Researcher: The target is a DUF1822 domain-containing protein from Planktothricoides.

Target sequence: MNKMTKLILEGNENALAQIRALFASGELEEILGVPVLGIDTVFEVQTAQPPLTQVNHLTQWFDNIFAIGWQSVGELLTTRQLAPAHFGQSIQRAKSIDLITDMVNLVVSLNRENADNVIVNLKVFPTTSPNLPANLKLIILAEGEIFKEVTSDTADQLIQCEFDAEPGGEFGVKLALGDAEITEDFVV

Starting minibinder: NRSLVTMYLPVKSFDKAIEILDSAVEILKKKVKKESLIVYLEMDEDGKEVTVERKIPSPFIKERN

Folding the sequences together gives this model.
């Protein structure tokens, strides 16, 4: 018995609603001249797991409201680190991250470019040594996938990453060193 | 929570199915606003089930130049 060829589209409820609208409008009734013979819709309820991390609401930062653990850059960075930590006219907070063999300081800087765009800058600084440990990974996750990854070298005094985000955008920041992994989750 | 929509296609050629998959991805990139998606092609090729995956990233997070 031949199994029928399938395209399976996975997304959240809003994505599904838009996909259903495309079928209703006729825009997905055929693809490259091949008719879609039918569709099935399945809503899967993910088995509940307790949240392992708290989400950082960056909209609150623009009102100078910060969760426990987010400190001023002057509290966590050395004098020599302040110049390279500078990021224009922005809201900045820093958090000390324990990666078991090393501690590092994550600096998150936000610049609201306009109503629809926030520039996000991430910098990672060493704490007790002038250089970062080698092979420290700064990984940006969006929708559970790697959006960007930066890896330290033995001579690096910081690593950094910068991207644009629209309000409501979600991203994770993972710091990985050896077997240690710490993730901070954000919504813009 | 996640949702799946399965589309059934009368195609048996792997090469044609890949063309359809990539075309569907392009349509979805243009027409589905502000959401990420994963698109899977599943088919039977010579008695073996084959799966190909394509990801459409969220437009909320963008590279800077």
């Amino acid at each position: 018995m031949n199994k029928m060829t399938k395209l399976i589209l996975e997304g959240n409820e809003n994505a599904l609603a838009q996909i259903r609208a495309l079928f209703a409008s006729g825009e997905l009734e055929e693809i490259l001249g091949v008719p879609v013979l039918g569709i099935d819709t399945v809503f899967e309820v993910q088995t509940a797991q307790p949240p392992l991390t708290q989400v950082n609401h960056l909209t609150q930062w623009f009102d100078n409201i910060f969760a426990i653990g987010w400190q001023s850059v002057g509290e966590l960075l050395t004098t020599r680190q302040l110049a390279p930590a500078h990021f224009g006219q922005s809201i900045q907070r820093a958090k000390s991250i324990d990666l078991i063999t090393d501690m590092v300081n994550l600096v998150v800087s936000l610049n609201r470019e306009n109503a629809d765009n926030v520039i996000v800058n991430l910098k990672v600084f060493p704490t007790t040594s002038p250089n970062l440990p080698a092979n420290l990974k700064l990984i940006i996750l969006a929708e559970g996938e790697i959006f960007k990854e930066v890896t330290s070298d033995t001579a690096d005094q910081l690593i950094q990453c910068e991207f644009d985000a629209e309000p409501g955008g979600e991203f994770g920041v993972k710091l990985a060193l050896g077997d240690a992994e710490i993730t901070e989750d954000f919504v813009v | 929570n996640r949702s799946l929509v399965t589309m059934y296609l009368p195609v048996k050629s792997f090469d044609k199915a890949i063309e359809i998959l990539d075309s569907a991805v392009e349509i979805l990139k243009k027409k589905v606003k502000k959401e990420s998606l994963i698109v899977y092609l599943e088919m039977d090729e010579d008695g073996k089930e084959v799966t190909v995956e394509r990801k459409i990233p969220s437009p909320f997070i963008k590279e800077r130049n």

Modeller: Every structure and binding outcome here is predicted from a modelled interface, not measured.

Researcher: What do S3D, L4V, E19S and S23R do to the starting binder?

Modeller: Predicted affinity is about the same, so the start remains the best design so far. In the binder's first strand, D3 loses a backbone hydrogen bond to target G11 and contact with L16, while V4 adds packing against target V42. In its helix, S19 stays peripheral and the longer R23 reaches target I31.

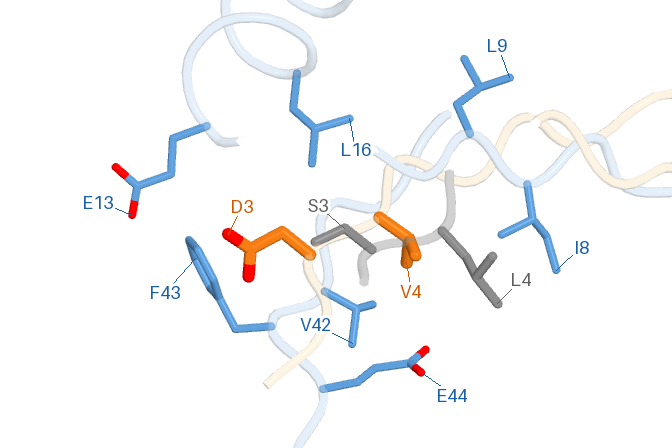
Binder L4V and S3D, old side chains gray and new ones orange, with target residues including I8, V42 and F43 in blue. Dashes in these pictures mark polar contacts in a single prediction; the text counts only contacts that most of the models share.

Researcher: What about M7I, Y8F, I27W and L37E?

Modeller: The calculation has no real preference. Binder I7 keeps nonpolar contacts with target L7, L9 and V36, while F8 lacks the hydroxyl that bonded to target D40. The helix's W27 meets target I19 instead of L28. In the second strand, E37 trades target A15 and I19 for hydrogen bonds to the G11 and N12 backbone, which may offset the lost packing.

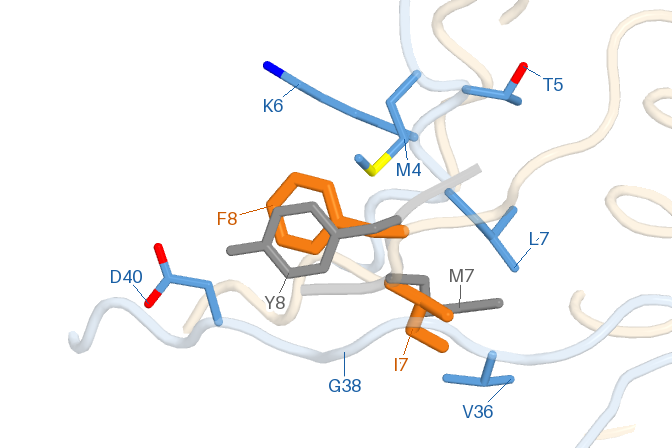
Binder Y8F and M7I beside target M4, L7, V36 and D40.

Researcher: And L9E, K33E, L37R and R64K?

Modeller: Predicted affinity falls sharply. The variant cannot be placed reliably, so its contacts are unknown. Previously, binder L9 lay against target L7 and V36, and binder L37 against target A15 and I19. Charging both leucine positions may be costly, but the loop replacements at 33 and 64 could contribute.

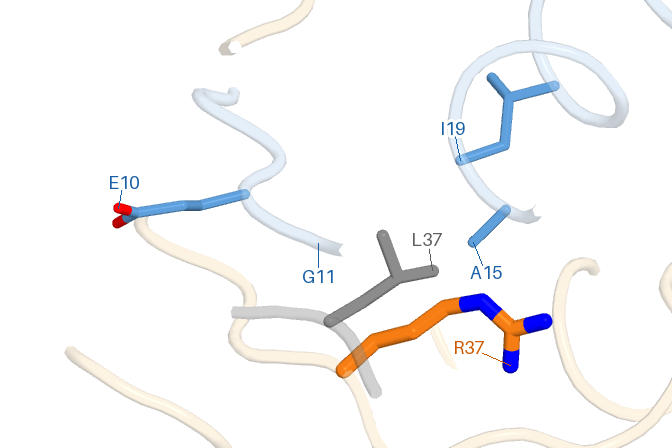
Binder L37R with target E10, G11, A15 and I19.

Researcher: How does the variant with L4I, Y40R and E63P fare?

Modeller: It is expected to bind about as well as the start. Binder I4 loses target I8, and R40 swaps a hydrogen bond to target E10 for a salt bridge. In the binder's tail, P63 gives up the salt bridge to target K148 but still touches F147.

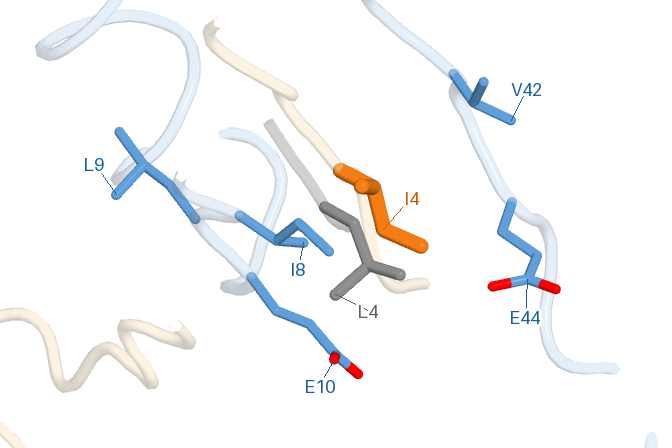
Binder L4I near target I8, E10 and V42.

Researcher: What happens with L9N, S36K and K55R?

Modeller: This variant is disfavored by the calculation. Binder N9 keeps its backbone bond to target T5 but loses L7 and V36, suggesting that a polar amide is a poor substitute for leucine here. Binder K36 also leaves target E143 for a salt bridge with E170, and R55 finds no lasting partner, so the cause is not isolated.

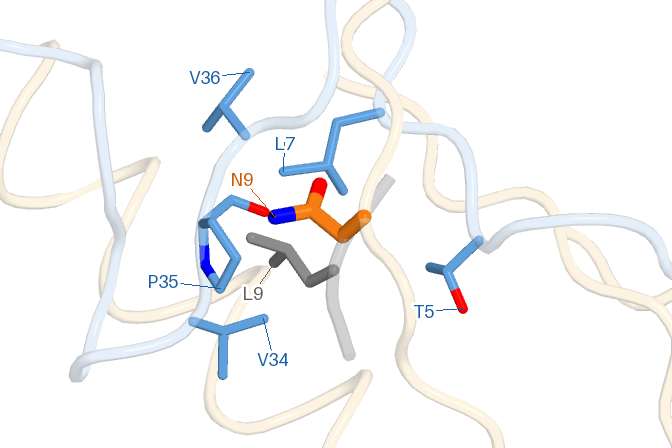
Binder L9N with target T5, L7 and V36.

Researcher: What of S3W, L4I and M7I?

Modeller: Predicted affinity hardly moves. The binder's large W3 ring adds contacts with target E13, T41 and V42, while binder I4 shifts toward target E44. Binder I7 keeps its backbone bond to target L7 but loses the packing there. Covering more surface at position 3 brings no net gain in this combination.

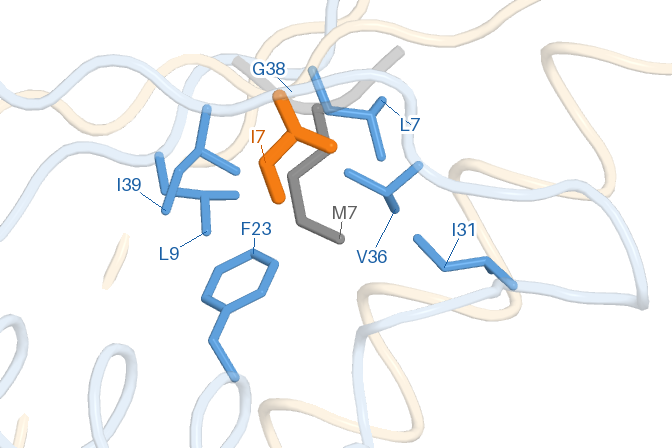
Binder M7I among target L7, L9, F23 and V36.

Researcher: And L9K, L21V and A24F?

Modeller: That is expected to be a weaker binder. Binder K9 loses the nonpolar contacts with target L7 and V36. In the helix, the shorter V21 only grazes target L7, although F24 reaches target L7, L9, L28 and I31. Binder R2 and S3 also lose backbone bonds. The charge at 9 may be responsible, or the bulky ring may disturb the fit.

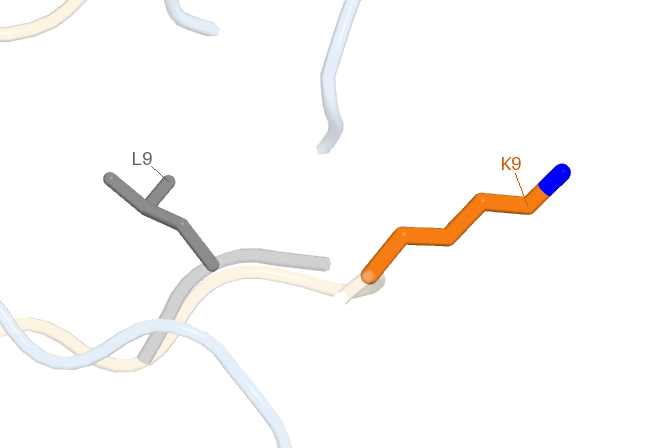
Binder L9K, with the old binder overlaid on the new pose and no target residue near enough to draw.

Researcher: What do N1S, L4I and P10L give?

Modeller: Predicted affinity rises, making this the best design so far. Binder L10 contacts target N2 and M4 in place of V34 and P35, and neighboring binder V11 now pairs with the backbone of target K3. Removing proline plausibly lets the strand pair further. However, binder S1 also loses target F43 and binder I4 turns toward target E44, so P10L cannot take sole credit.

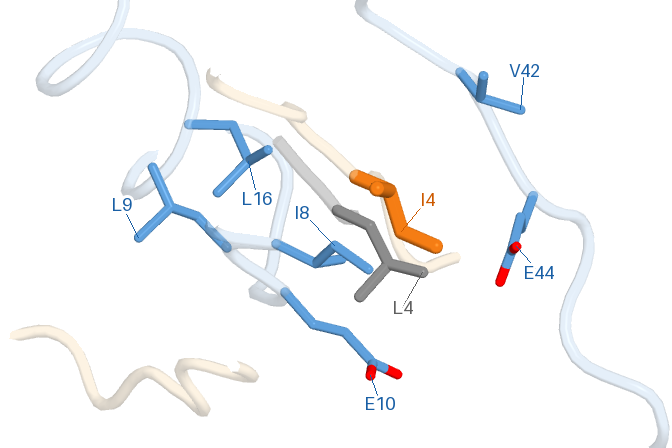
Binder L4I alongside target E10, V42 and E44.

Researcher: On that background, what about I4V, Y8T and V11N?

Modeller: The calculation disfavors them. Binder T8 retains its backbone bonds but loses tyrosine's packing against target K6 and D40 and its hydrogen bond to D40. Binder V4 gains packing and N11 bonds to target T5, while binder S3 loses its bond to target G11. The missing aromatic ring is a plausible cause, since phenylalanine was tolerated there.

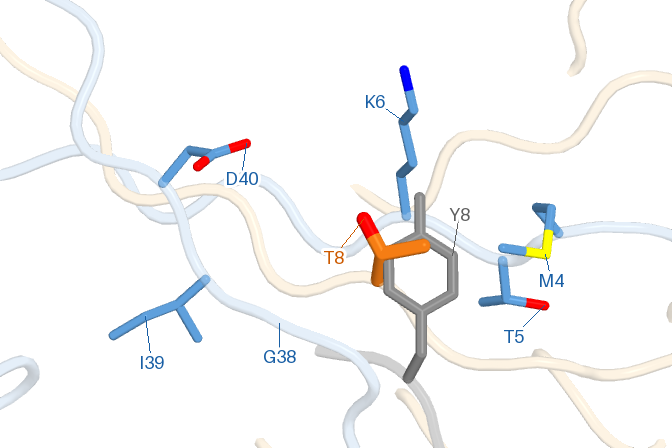
Binder Y8T beside target M4, K6 and D40.

Researcher: How about V5I, V11A, E35S and K62R?

Modeller: This variant is expected to be a stronger binder and becomes the best design so far. Binder I5, larger by a methyl group, reaches target I19 and T41 as well as L16. In the tail, R62 adds a hydrogen bond to target N117 and a salt bridge to E166. The smaller A11 and S35 preserve their hydrogen bonds. Fuller packing, the new polar contacts or both may explain the gain.

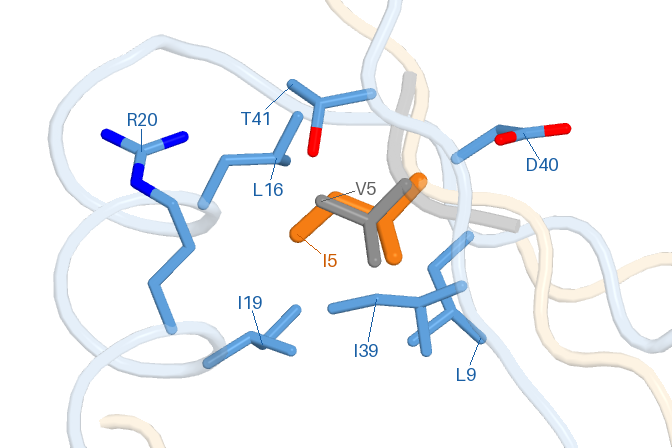
Binder V5I among target L9, L16, I19 and T41.

Researcher: With those carried forward, what do I4F, L9M and V32I do?

Modeller: Predicted affinity stays level. Binder F4 adds target I8, and the loop residue I32 adds target I19. Binder M9 keeps leucine's partners and reaches target I31, consistent with that position needing a hydrophobic side chain, though not necessarily leucine.

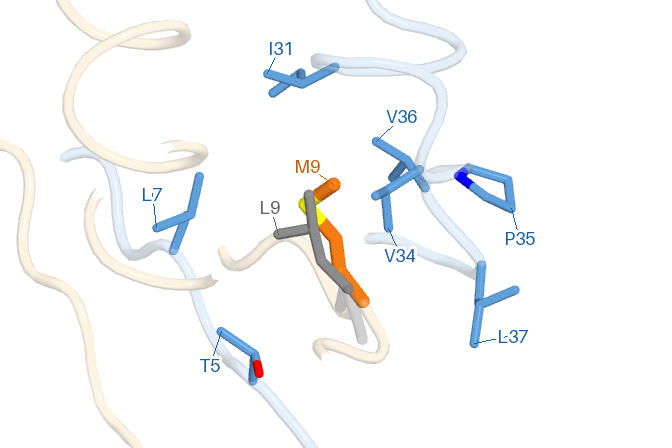
Binder L9M with target L7, I31, V34 and V36.

Researcher: And R2H, Y40Q and E42H?

Modeller: They are neither favored nor disfavored by the calculation. Binder H2 hydrogen-bonds to target E10 where arginine made a salt bridge. Binder Q40 loses tyrosine's side-chain contacts, but it and H42 still pair with the backbone of target I8 and K6, respectively. That pairing may matter more than these side chains.

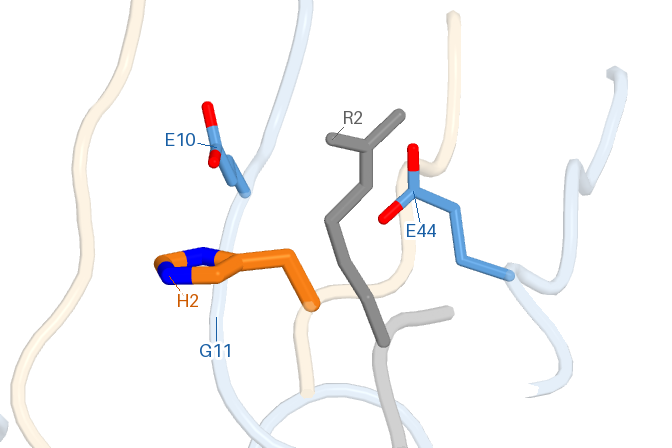
Binder R2H near target E10, G11 and E44.

Researcher: What comes of R2N, I4Y, L21T and S35L?

Modeller: There is little change in predicted affinity. Binder N2 loses the salt bridge to target E10, and L35 cannot make serine's hydrogen bonds to target N12 and N14. Binder T21 still touches target L7, while the Y4 ring spreads onto target I8 and V42, perhaps compensating.

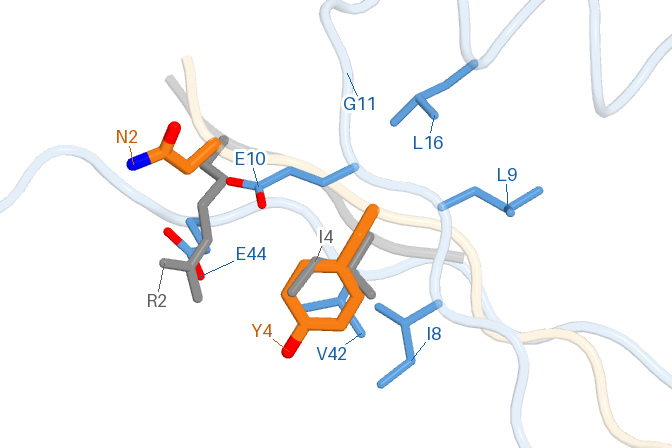
Binder I4Y and R2N beside target I8, E10, V42 and E44.

Researcher: What about S3Y, I20V, K31M and V32Q?

Modeller: That is expected to be a much weaker binder. Binder M31, at the helix's end, loses the salt bridge to target E27, and Q32 no longer rests against target A15 and Q18. Binder V20 keeps the same partners, and Y3 gains a hydrogen bond to target E13. Since position 3 accommodated tryptophan, the replacements at 31 and 32 are likelier causes.

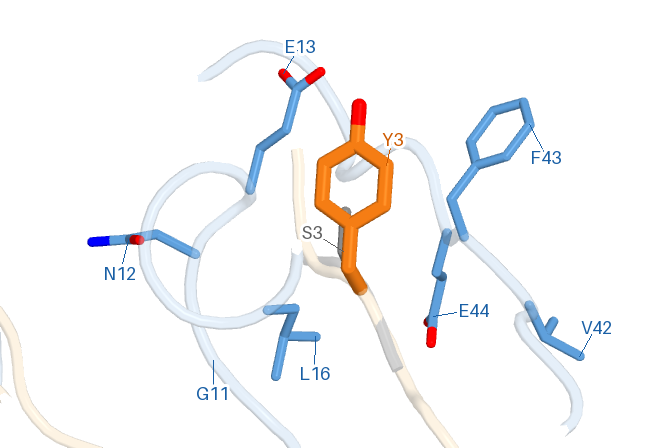
Binder S3Y with target G11, E13, L16 and F43.

Researcher: How do I4L, I5N, T6F and L37K compare?

Modeller: Predicted affinity falls. Binder N5 finds hydrogen bonds to target L16, R20 and T41 but loses I19, and binder K37 leaves target A15 and I19. Binder L4 and F6 both add contact with target I8. Apparently these additions do not repay the loss of hydrophobic cover on the target's helix.

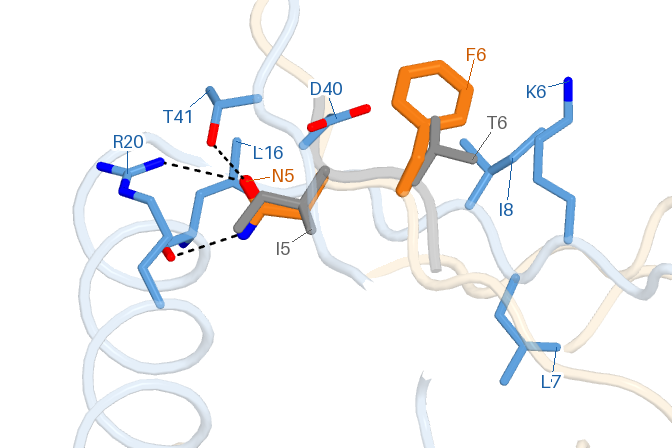
Binder I5N and T6F near target K6, I8, L16, R20 and T41.

Researcher: And S23D, Y40W, E42D and D44V?

Modeller: The calculation rates this about equal to the best design so far. Binder W40 loses target E10 and D42 loses target I8, yet both keep their backbone pairing. Binder D23 adds target I31, and V44 remains at the fringe. The second strand again seems tolerant at 40 and 42.

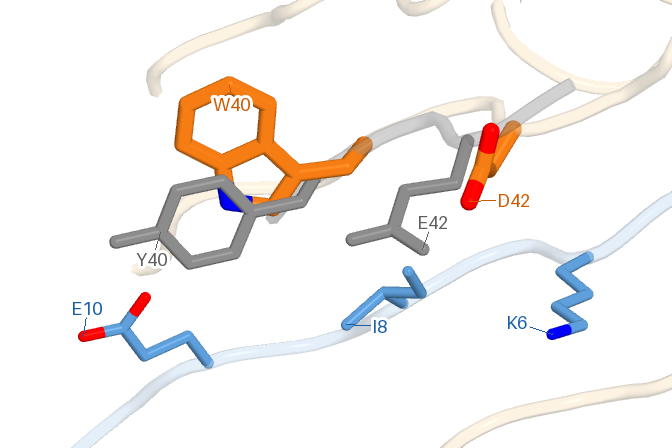
Binder Y40W and E42D beside target K6, I8 and E10.

Researcher: What happens with I20M, K31L, V32Q and I61V?

Modeller: This variant is disfavored by the calculation. Binder M20 keeps its partners, but L31 cannot form the salt bridge to target E27, and Q32 only skims the target's helix. In the tail, the shorter V61 loses target A165 and F171. The recurring losses at 31 and 32 implicate that pair, without separating them or excluding position 61.

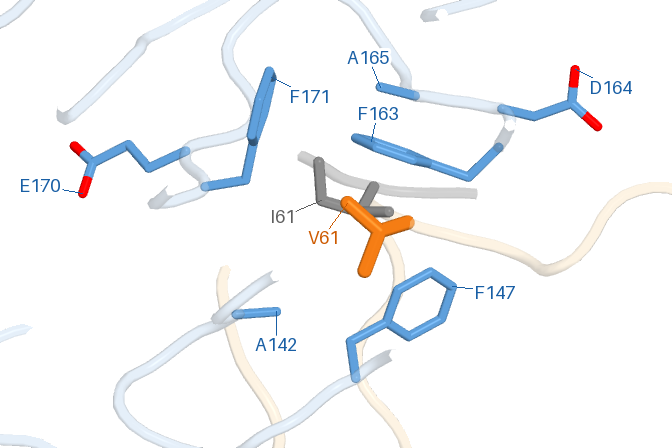
Binder I61V among target F147, F163, A165 and F171.

Researcher: Which design is best overall?

Modeller: The predictions favor the one carrying N1S, L4I, V5I, P10L, V11A, E35S and K62R, whose interface is modelled with moderate confidence.

Its sequence: SRSIITMYLLAKSFDKAIEILDSAVEILKKKVKKSSLIVYLEMDEDGKEVTVERKIPSPFIRERN

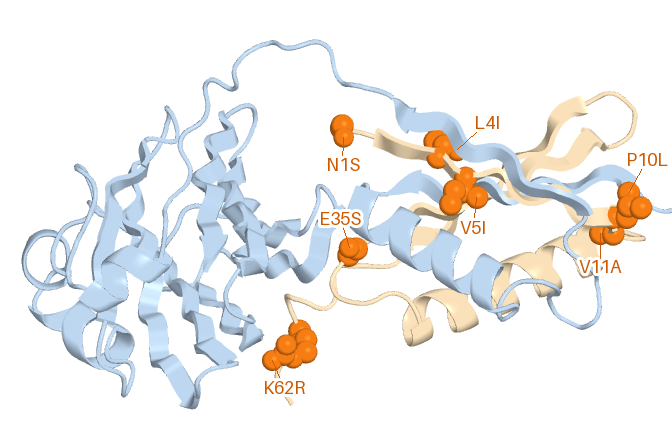
The whole final complex, target pale blue and binder pale orange, with side chains that differ from the start as orange spheres.

Researcher: What does this target want from a binder?

Modeller: The predictions favor backbone pairing supported by hydrophobic side chains. Binder residues 2 to 11 run between target segments K3 to G11 and L37 to E44, while binder 38, 40 and 42 pair along the other edge of the target's first strand.

Within the binder's first strand, they favor isoleucine at 5, methionine or isoleucine at 7, an aromatic ring at 8, leucine or methionine at 9, and leucine over proline at 10. Against the target's helices, they favor lysine at 31 and valine or isoleucine at 32. In the tail, they favor isoleucine at 61 against target F147, F163 and F171, and arginine at 62 near target E166.

Binder positions 2, 4, 23, 40 and 42 tolerate variety. The replacements to avoid appear to be polar or charged residues at 9, asparagine at 5, threonine at 8, positive charge at 37, where glutamate was tolerated, and a nonpolar 31 combined with glutamine at 32. Because the replacements came in groups, each of these preferences remains an inference.